The target is a kinase from Chloroflexota.

Target sequence: MRKPLLIIINGLPGVGKTTLAKRLGHDLTLPVLCRDEIIETLFDALDCPTTGRPTTLGHAGFRLLHYCAGQILATGQDLIVEASMTRPALASAEFRQLRQAHDFEPLQISCYADGEVIRQRFLQRAGTSERHDCHRDLEFAAQNYDLFTTGRCEPLDLGGQLIELDTSNFAACDYSGLLHTLRAALIRMAP

Starting minibinder sequence: GPTIAEVAARATAAAEAVLAAGGQDEAKAAEFNRLLNQLLFLLKDSPNPRSRDLFKIFYEQMDFLVTPEGHARFVVKVLENERERRARGES

In silico complex, binder last:
């Protein structure tokens, strides 16, 4: 079984990482796991509007992300995972545990943007029908006002290739160059 | 190695130092981050179910409160409530 590539897309909420992950998944023909979508699915499956939102929903979402990634990695299949990982020491340890169970080569895409750009994107979608009800966006923005001045998360300590991508202006992003880099990485993993 | 209680006390003190500096002291934030990581790893794998529940509560809020100041405020609040629960004889 060849060693799969695990593409890890990280960044603050509002940076555009979910859009990027889905586009890359389509163009590379790779499975994509988005942690927020797993949380939304759990929220709906547990009937949380009626039964109440569990305080452990975020942790359950991350545990399921790792479980699903492990099942895909076990087949030798490359994949994309996407999440905001704001505690890099903890997330790194959890991905190292995943790697011990199902070996992989990590490649990180660390998305960042101008803090005001992230803030405006985040607030513009808050409360819209496209934003699932399980998210607490207005409370998040009020409690993390200074977050938007940094514009980035620290990368995970996993080794492998690190790509830093400025998403402040999506039209200025070199998507073709990114796609070429990822295809080269996928070819290097071939037996 | 250190107990959860010992690391929790040191993490609380470090969190209070971060808050006293308004979140602007990088050395205090780094020391708090080191102690918080140590505490989280002890809670995560603890044989005590209450400790594992505290880990999940911290995890949920750390996805939500992402700045050092936000983490510090939450850590102080949760650990203070836990000390008060234990003082009342709750497990």
């Amino acid at each position: 079984m060849r060693k799969p590539l695990l593409i890890i897309i990280n960044g603050l909420p509002g940076v555009g990482k979910t859009t990027l992950a889905k586009r890359l998944g389509h163009d590379l023909t790779l499975p994509v796991l988005c942690r927020d979508e797993i949380i939304e699915t759990l929220f709906d499956a547990l009937d949380c509007p009626t039964t109440g939102r569990p305080t452990t929903l975020g942790h359950a979402g991350f545990r399921l992300l790792h479980y699903c990634a492990g099942q895909i990695l076990a087949t030798g299949q490359d994949l994309i995972v996407e999440a905001s990982m704001t505690r890099p020491a903890l997330a790194s340890a959890e991905f190292r545990q995943l790697r011990q169970a199902h070996d992989f080569e990590p490649l990180q895409i660390s998305c960042y943007a101008d803090g005001e750009v992230i803030r405006q994107r985040f607030l513009q979608r808050a409360g819209t029908s496209e934003r699932h009800d399980c998210h607490r966006d207005l409370e998040f923005a009020a409690q993390n006002y200074d977050l938007f001045t940094t514009g980035r998360c620290e990368p995970l300590d996993l080794g492998g290739q690190l790509i830093e991508l400025d998403t402040s202006n999506f039209a200025a992003c070199d998507y073709s160059g990114l796609l070429h880099t990822l295809r080269a990485a996928l070819i290097r993993m071939a037996p | 190695g250190p107990t959860i209680a010992e690391v929790a006390a040191r993490a609380t003190a470090a969190a209070e130092a971060v808050l006293a500096a308004g979140g602007q002291d990088e050395a205090k934030a780094a020391e708090f981050n080191r102690l918080l990581n140590q505490l989280l790893f002890l809670l995560k794998d603890s044989p005590n179910p209450r400790s594992r529940d505290l880990f999940k509560i911290f995890y949920e809020q750390m996805d939500f409160l992402v700045t050092p100041e936000g983490h510090a405020r939450f850590v102080v609040k949760v650990l203070e409530n836990e000390r008060e629960r234990r003082a009342r004889g709750e497990s």

Every structure and binding outcome here is a prediction drawn from a modeled interface, not a measurement.

Problem: In the starting design, the first reference, Phe55 on binder helix 3 rests against target His59 and Leu90. What does F55V do?

Solution: It is predicted to weaken binding and is dropped. The variant cannot be placed reliably on the target, but valine is probably too short to reach the surface that the ring covers.

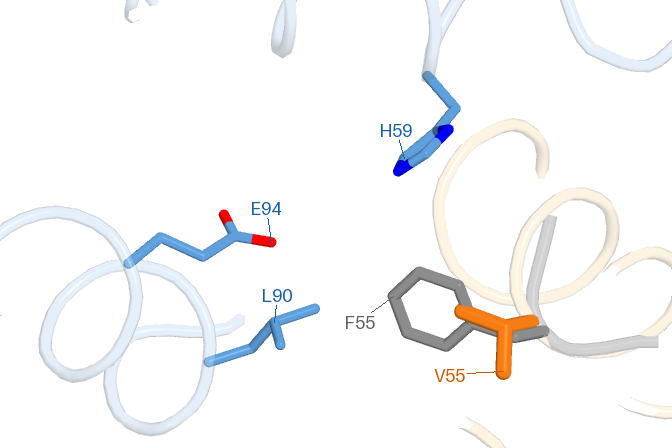
F55V is overlaid on the reference pose, with the old side chain gray, the new one orange, and target His59, Leu90 and Glu94 blue. Dashes in these pictures mark polar contacts in a single prediction; the text follows the consensus of the predictions, so the two can differ.

Problem: Binder Phe64, on helix 3, touches target Arg136, Glu139, Phe140 and Gln143, and its backbone hydrogen-bonds to Asn144. How does F64D fare?

Solution: Predicted affinity decreases, so Phe64 stays. No dependable binding arrangement emerges. Aspartate plausibly gives up packing while bringing negative charge near target Glu139.

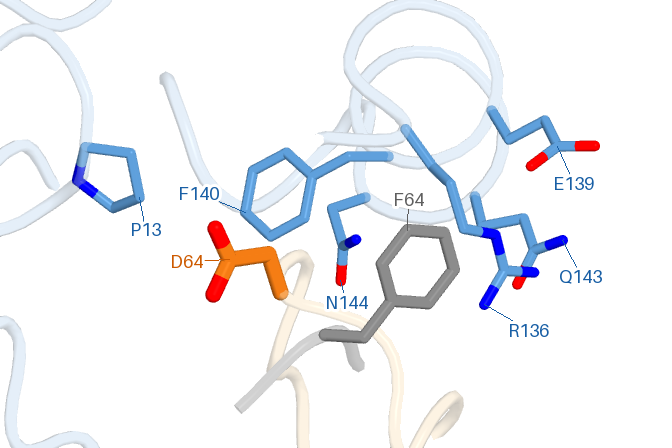
F64D is overlaid on the reference pose near target Arg136, Glu139, Phe140, Gln143 and Asn144.

Problem: Lys56 on binder helix 3 lies against target Thr56 and His59. What follows from K56M?

Solution: The change is predicted to diminish binding and is not kept. Its contacts are uncertain. Methionine has similar reach, so lysine's charged tip may matter beside these polar residues.

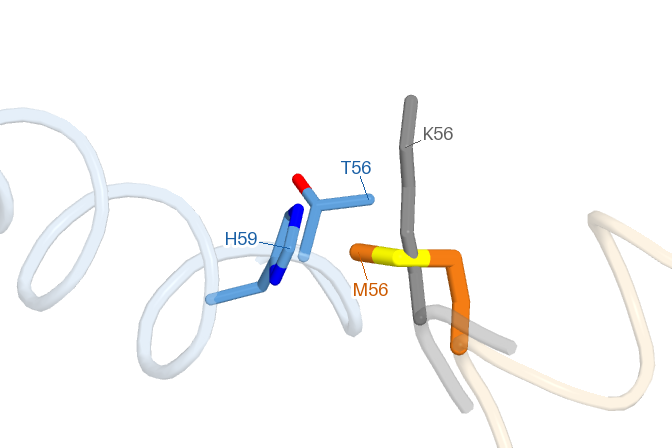
K56M is shown with target Thr56 and His59.

Problem: Glu69 on binder helix 4 sits near target Asp146. What is the effect of E69R?

Solution: It is predicted to strengthen binding, and the variant becomes the reference. Arg69 forms a salt bridge with target Asp146, likely turning repulsion into attraction. Elsewhere, binder Asn33 gains a backbone hydrogen bond to target Arg87, and binder Lys44 meets target Leu90.

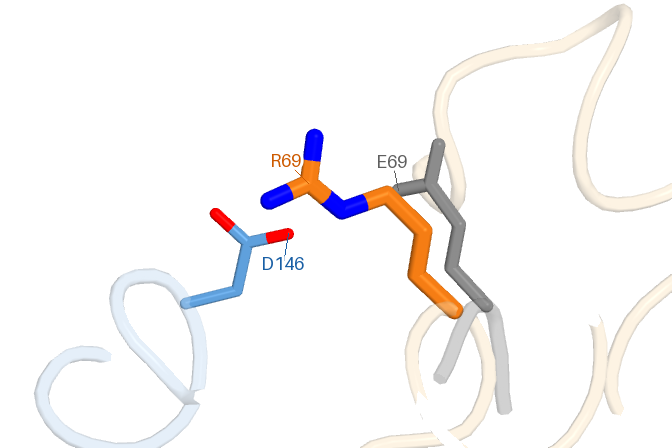
E69R is shown with target Asp146.

Problem: Binder Glu60, on helix 3, makes a salt bridge with target Arg53, touches Thr55 and hydrogen-bonds to the backbone of Leu57 and Gly58. What does E60D do?

Solution: Predicted affinity increases greatly, and E60D joins the reference. Asp60 loses the bond to target Leu57, keeps the other contacts and fits against Gly58, while binder Asp63 gains packing against target Arg35. The shorter acid may let the helix sit more snugly without sacrificing its charge pair.

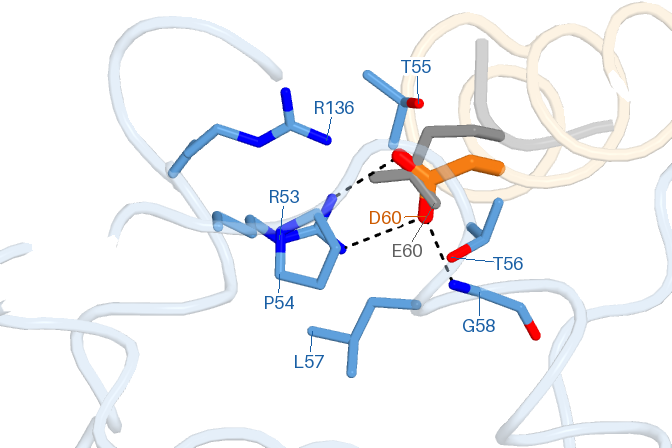
E60D is shown with target Arg53 through Gly58, and Arg136.

Problem: Phe41 on binder helix 2 covers target Ala89, Leu90 and Ala93. How does F41R compare?

Solution: It is predicted to destabilize the complex severely, so Phe41 remains. The model finds no trustworthy placement, probably because this nonpolar patch offers nothing to compensate for burying a charge.

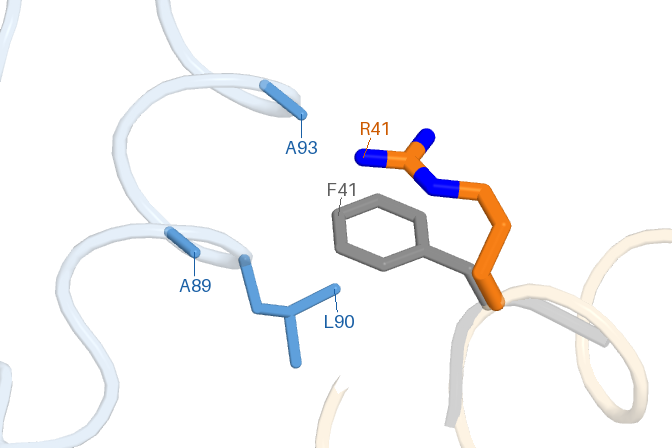
F41R is overlaid on the reference pose beside target Ala89, Leu90 and Ala93.

Problem: Gly70 on binder helix 4 has no consistent contact with the target. What happens with G70T?

Solution: Predicted affinity is about the same, and the reference keeps glycine. Thr70 touches target Asn144, and binder Tyr59 meets target Gly58. Binder Thr67 and Arg69 gain hydrogen bonds to target Asp146 and Tyr145, respectively, while binder Lys44 leaves target Leu90. Added contacts need not yield a net benefit.

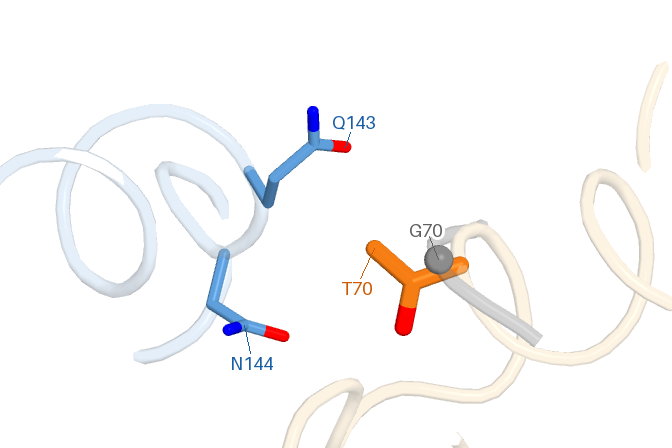
G70T is shown with target Gln143 and Asn144.

Problem: Lys44 on binder helix 2 leans against target Leu90. What does K44V do?

Solution: Predicted affinity decreases sharply, and the change is discarded. The bound arrangement is unresolved, but valine may lack the reach of lysine's long hydrocarbon stem, and its branched shape suits helices less well.

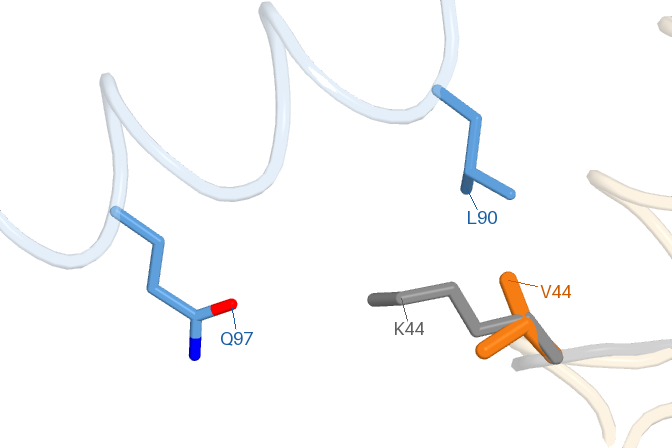
K44V is overlaid on the reference pose near target Leu90 and Gln97.

Problem: On binder helix 3, Met62 contacts target Thr86 and Arg87, and Phe64 contacts target Arg136, Glu139, Phe140 and Asn144. Binder Leu65, in the following loop, touches target Gln143, to which binder Arg73 on helix 4 hydrogen-bonds. How do M62L, F64W, L65E and R73S fare together?

Solution: They are predicted to weaken binding greatly, and none is kept. No reliable structure of the complex emerges. Tryptophan might crowd its site and serine might fall short of target Gln143, but the effects cannot be separated.

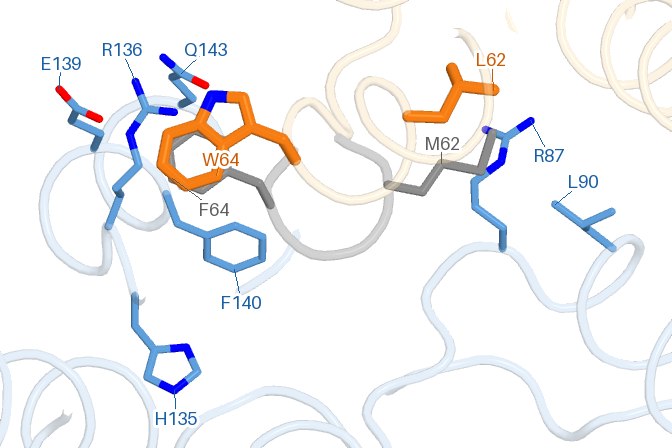
F64W and M62L are shown with target Arg87, Leu90, His135, Arg136, Glu139, Phe140 and Gln143.

Problem: Asn33 on binder helix 2 hydrogen-bonds to target Arg87. In the binder loop, Leu65 touches target Gln143, and Val66 touches target Leu12, Thr86, Phe140, Asn144 and Leu147. Binder Pro68, on helix 4, has no regular partner. What results from N33D, L65D, V66L and P68L?

Solution: The set is predicted to diminish binding, so the reference stands. Asp33 trades its hydrogen bonds for a salt bridge with target Arg87, Leu66 loses target Leu12, and Asp65 and Leu68 only graze the target. Among other shifts, binder Lys44 and Tyr59 lose target Leu90 and Glu94, respectively. Disturbed packing may contribute, though no single change can be blamed.

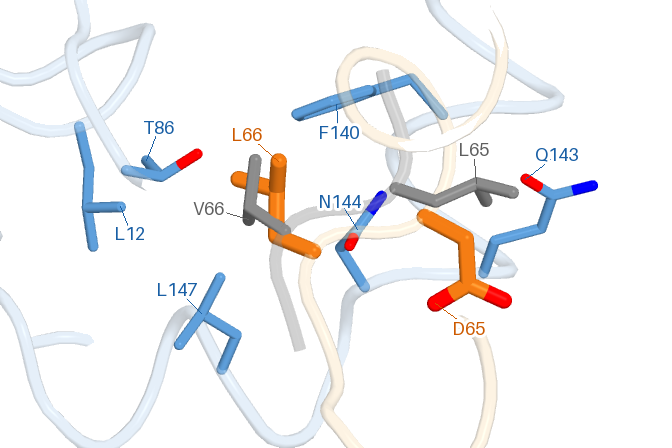
V66L and L65D are shown with target Leu12, Thr86, Phe140, Gln143, Asn144 and Leu147.

Problem: Leu36 on binder helix 2 touches target Arg87. On helix 3, Tyr59 contacts target His59, Phe62, Leu90 and Glu94, and Phe64 lies against target Arg136, Glu139 and Phe140. Binder Thr67, in the loop, meets target Asn144 and Leu147. What do L36Y, Y59V, F64E and T67N do together?

Solution: Predicted affinity decreases steeply, and all are dropped. The variant's position on the target is uncertain. An acid at binder position 64 echoes F64D and may contribute, but this variant does not isolate it.

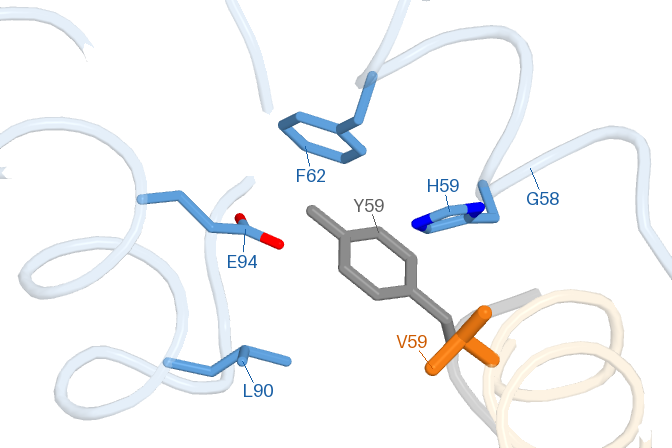
Y59V is overlaid on the reference pose among target Gly58, His59, Phe62, Leu90 and Glu94.

Problem: Asn37 on binder helix 2 hydrogen-bonds to target Arg87. What is the effect of N37D?

Solution: It is predicted to boost binding and enters the reference. Asp37 forms a salt bridge with the same arginine. Because aspartate closely matches asparagine in shape, it likely adds attraction without requiring rearrangement.

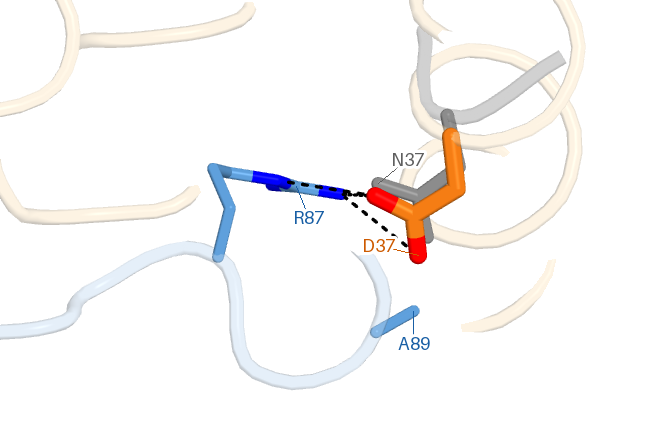
N37D is shown with target Arg87 and Ala89.

Problem: One helical turn away, binder Asn33 hydrogen-bonds to target Arg87 through both backbone and side chain. What is the effect of N33E?

Solution: It is predicted to destabilize the complex greatly, so Asn33 stays. Glu33 makes a salt bridge with target Arg87, but the original hydrogen bonds vanish and the binder shifts. Binder Asp37 and Leu40 now touch target Leu90, while binder Phe41, Phe55 and Lys56 lose target Ala89, Leu90 and His59, respectively. As N33D also appears in a variant predicted to bind less well, asparagine's bonding geometry may matter more here than charge.

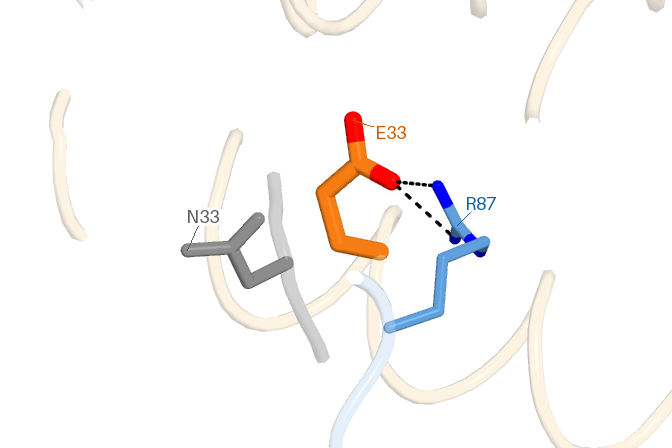
N33E is shown with target Arg87.

Problem: Asn48 lies in a binder loop without lasting target contact. What does N48D do?

Solution: Predicted binding is essentially unchanged, and the reference stands. Asp48 also finds no steady partner, which probably explains the indifference.

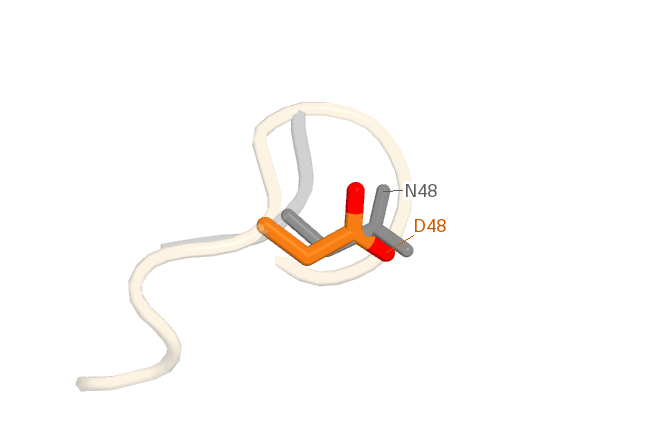
N48D is shown with no target residue close enough to draw.

Problem: Tyr59 on binder helix 3 touches target Gly58, His59, Phe62, Leu90 and Glu94, hydrogen-bonding to the last. How does Y59E fare?

Solution: Predicted affinity stays roughly level, and the change is not adopted. Glu59 hydrogen-bonds to target His59, touches Phe62 and forms a salt bridge with Arg63, but sits near the negative Glu94. The new polar contacts may offset that repulsion and the lost ring packing.

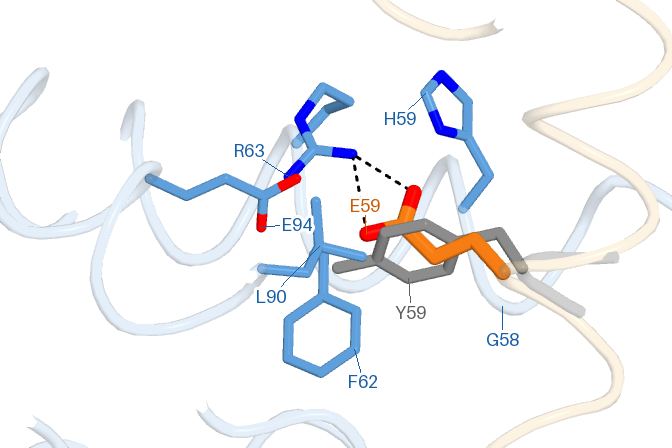
Y59E is shown with target Gly58, His59, Phe62, Arg63, Leu90 and Glu94.

Problem: In the binder's loops, Asn48 has no steady partner and Leu65 now only brushes target Asn144. Binder Tyr59 has the contacts just described, and His71 on helix 4 touches target Thr86 and hydrogen-bonds to Arg87. What follows from N48D, Y59R, L65D and H71Q?

Solution: Together they are predicted to stabilize the complex, and all enter the reference. Arg59 forms a salt bridge with target Glu94, hydrogen-bonds to His59 and rests against Phe62. Gln71 keeps the bond to target Arg87, Asp65 makes only glancing contact, and Asp48 remains free. Elsewhere, binder Asp63 gains a salt bridge with target Arg53, while binder Met62 loses its backbone bond to target Thr86. The new charge pairs plausibly help, but no one change can claim the gain.

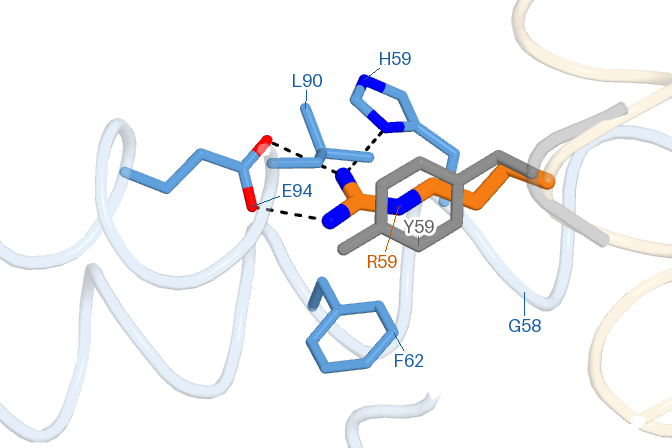
Y59R is shown with target Gly58, His59, Phe62, Leu90 and Glu94.

Problem: Binder Phe64 now lies against target Arg53, His135 and Arg136, its backbone still bonded to Asn144. What does F64R do?

Solution: Predicted affinity is about the same, so Phe64 stays. Arg64 keeps the backbone bond but loses the ring's packing and approaches the positive target Arg53, while binder Val66 regains contact with target Leu12. These contacts do not fully explain the tolerance, but the ring appears dispensable in this reference.

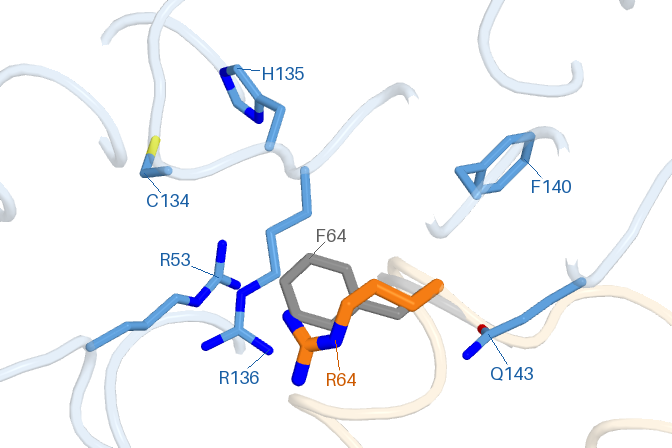
F64R is shown with target Arg53, Cys134, His135, Arg136, Phe140 and Gln143.

The best design overall carries N37D, N48D, Y59R, E60D, L65D, E69R and H71Q. Its interface is modeled with confidence, and its predicted affinity is far higher than that of the starting design.

Final sequence: GPTIAEVAARATAAAEAVLAAGGQDEAKAAEFNRLLDQLLFLLKDSPDPRSRDLFKIFRDQMDFDVTPRGQARFVVKVLENERERRARGES

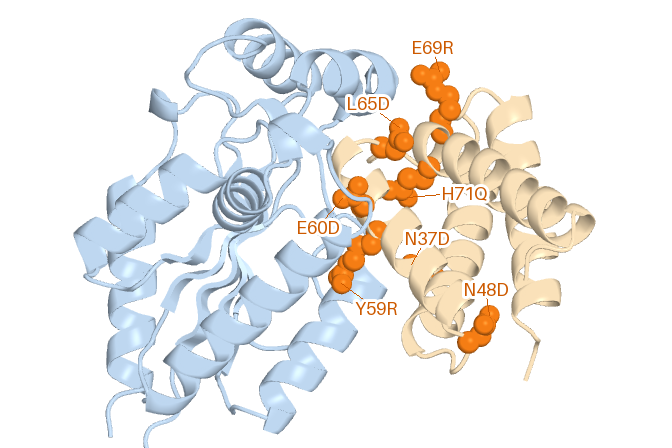
The whole final complex is shown with the target pale blue, the binder pale orange, and side chains that differ from the start as orange spheres.

The predictions favor a binder that complements this target's charges with side chains of suitable length. The clearest cases are aspartate at binder position 60 for target Arg53, aspartate at 37 for target Arg87, and arginine at 69 for target Asp146. Binder Asp63 also pairs with target Arg35 and Arg53. Arginine at binder position 59 suits target Glu94, though its support comes from a combined variant and glutamate is tolerated there.

They also favor keeping the packing around target Leu90, supplied by the rings of binder Phe41 and Phe55 and the long stem of Lys44. Binder Lys56 is best retained beside target His59, and neutral Asn33 beside target Arg87. The backbones of binder positions 64 and 66 hold target Asn144, with Val66 fitting against target Phe140 and Leu147.

The changes to avoid, by these predictions, are valine at binder position 44 or 55, arginine at 41, methionine at 56, and an acid at 33 or 64. A new salt bridge appears most useful when it leaves the surrounding packing intact.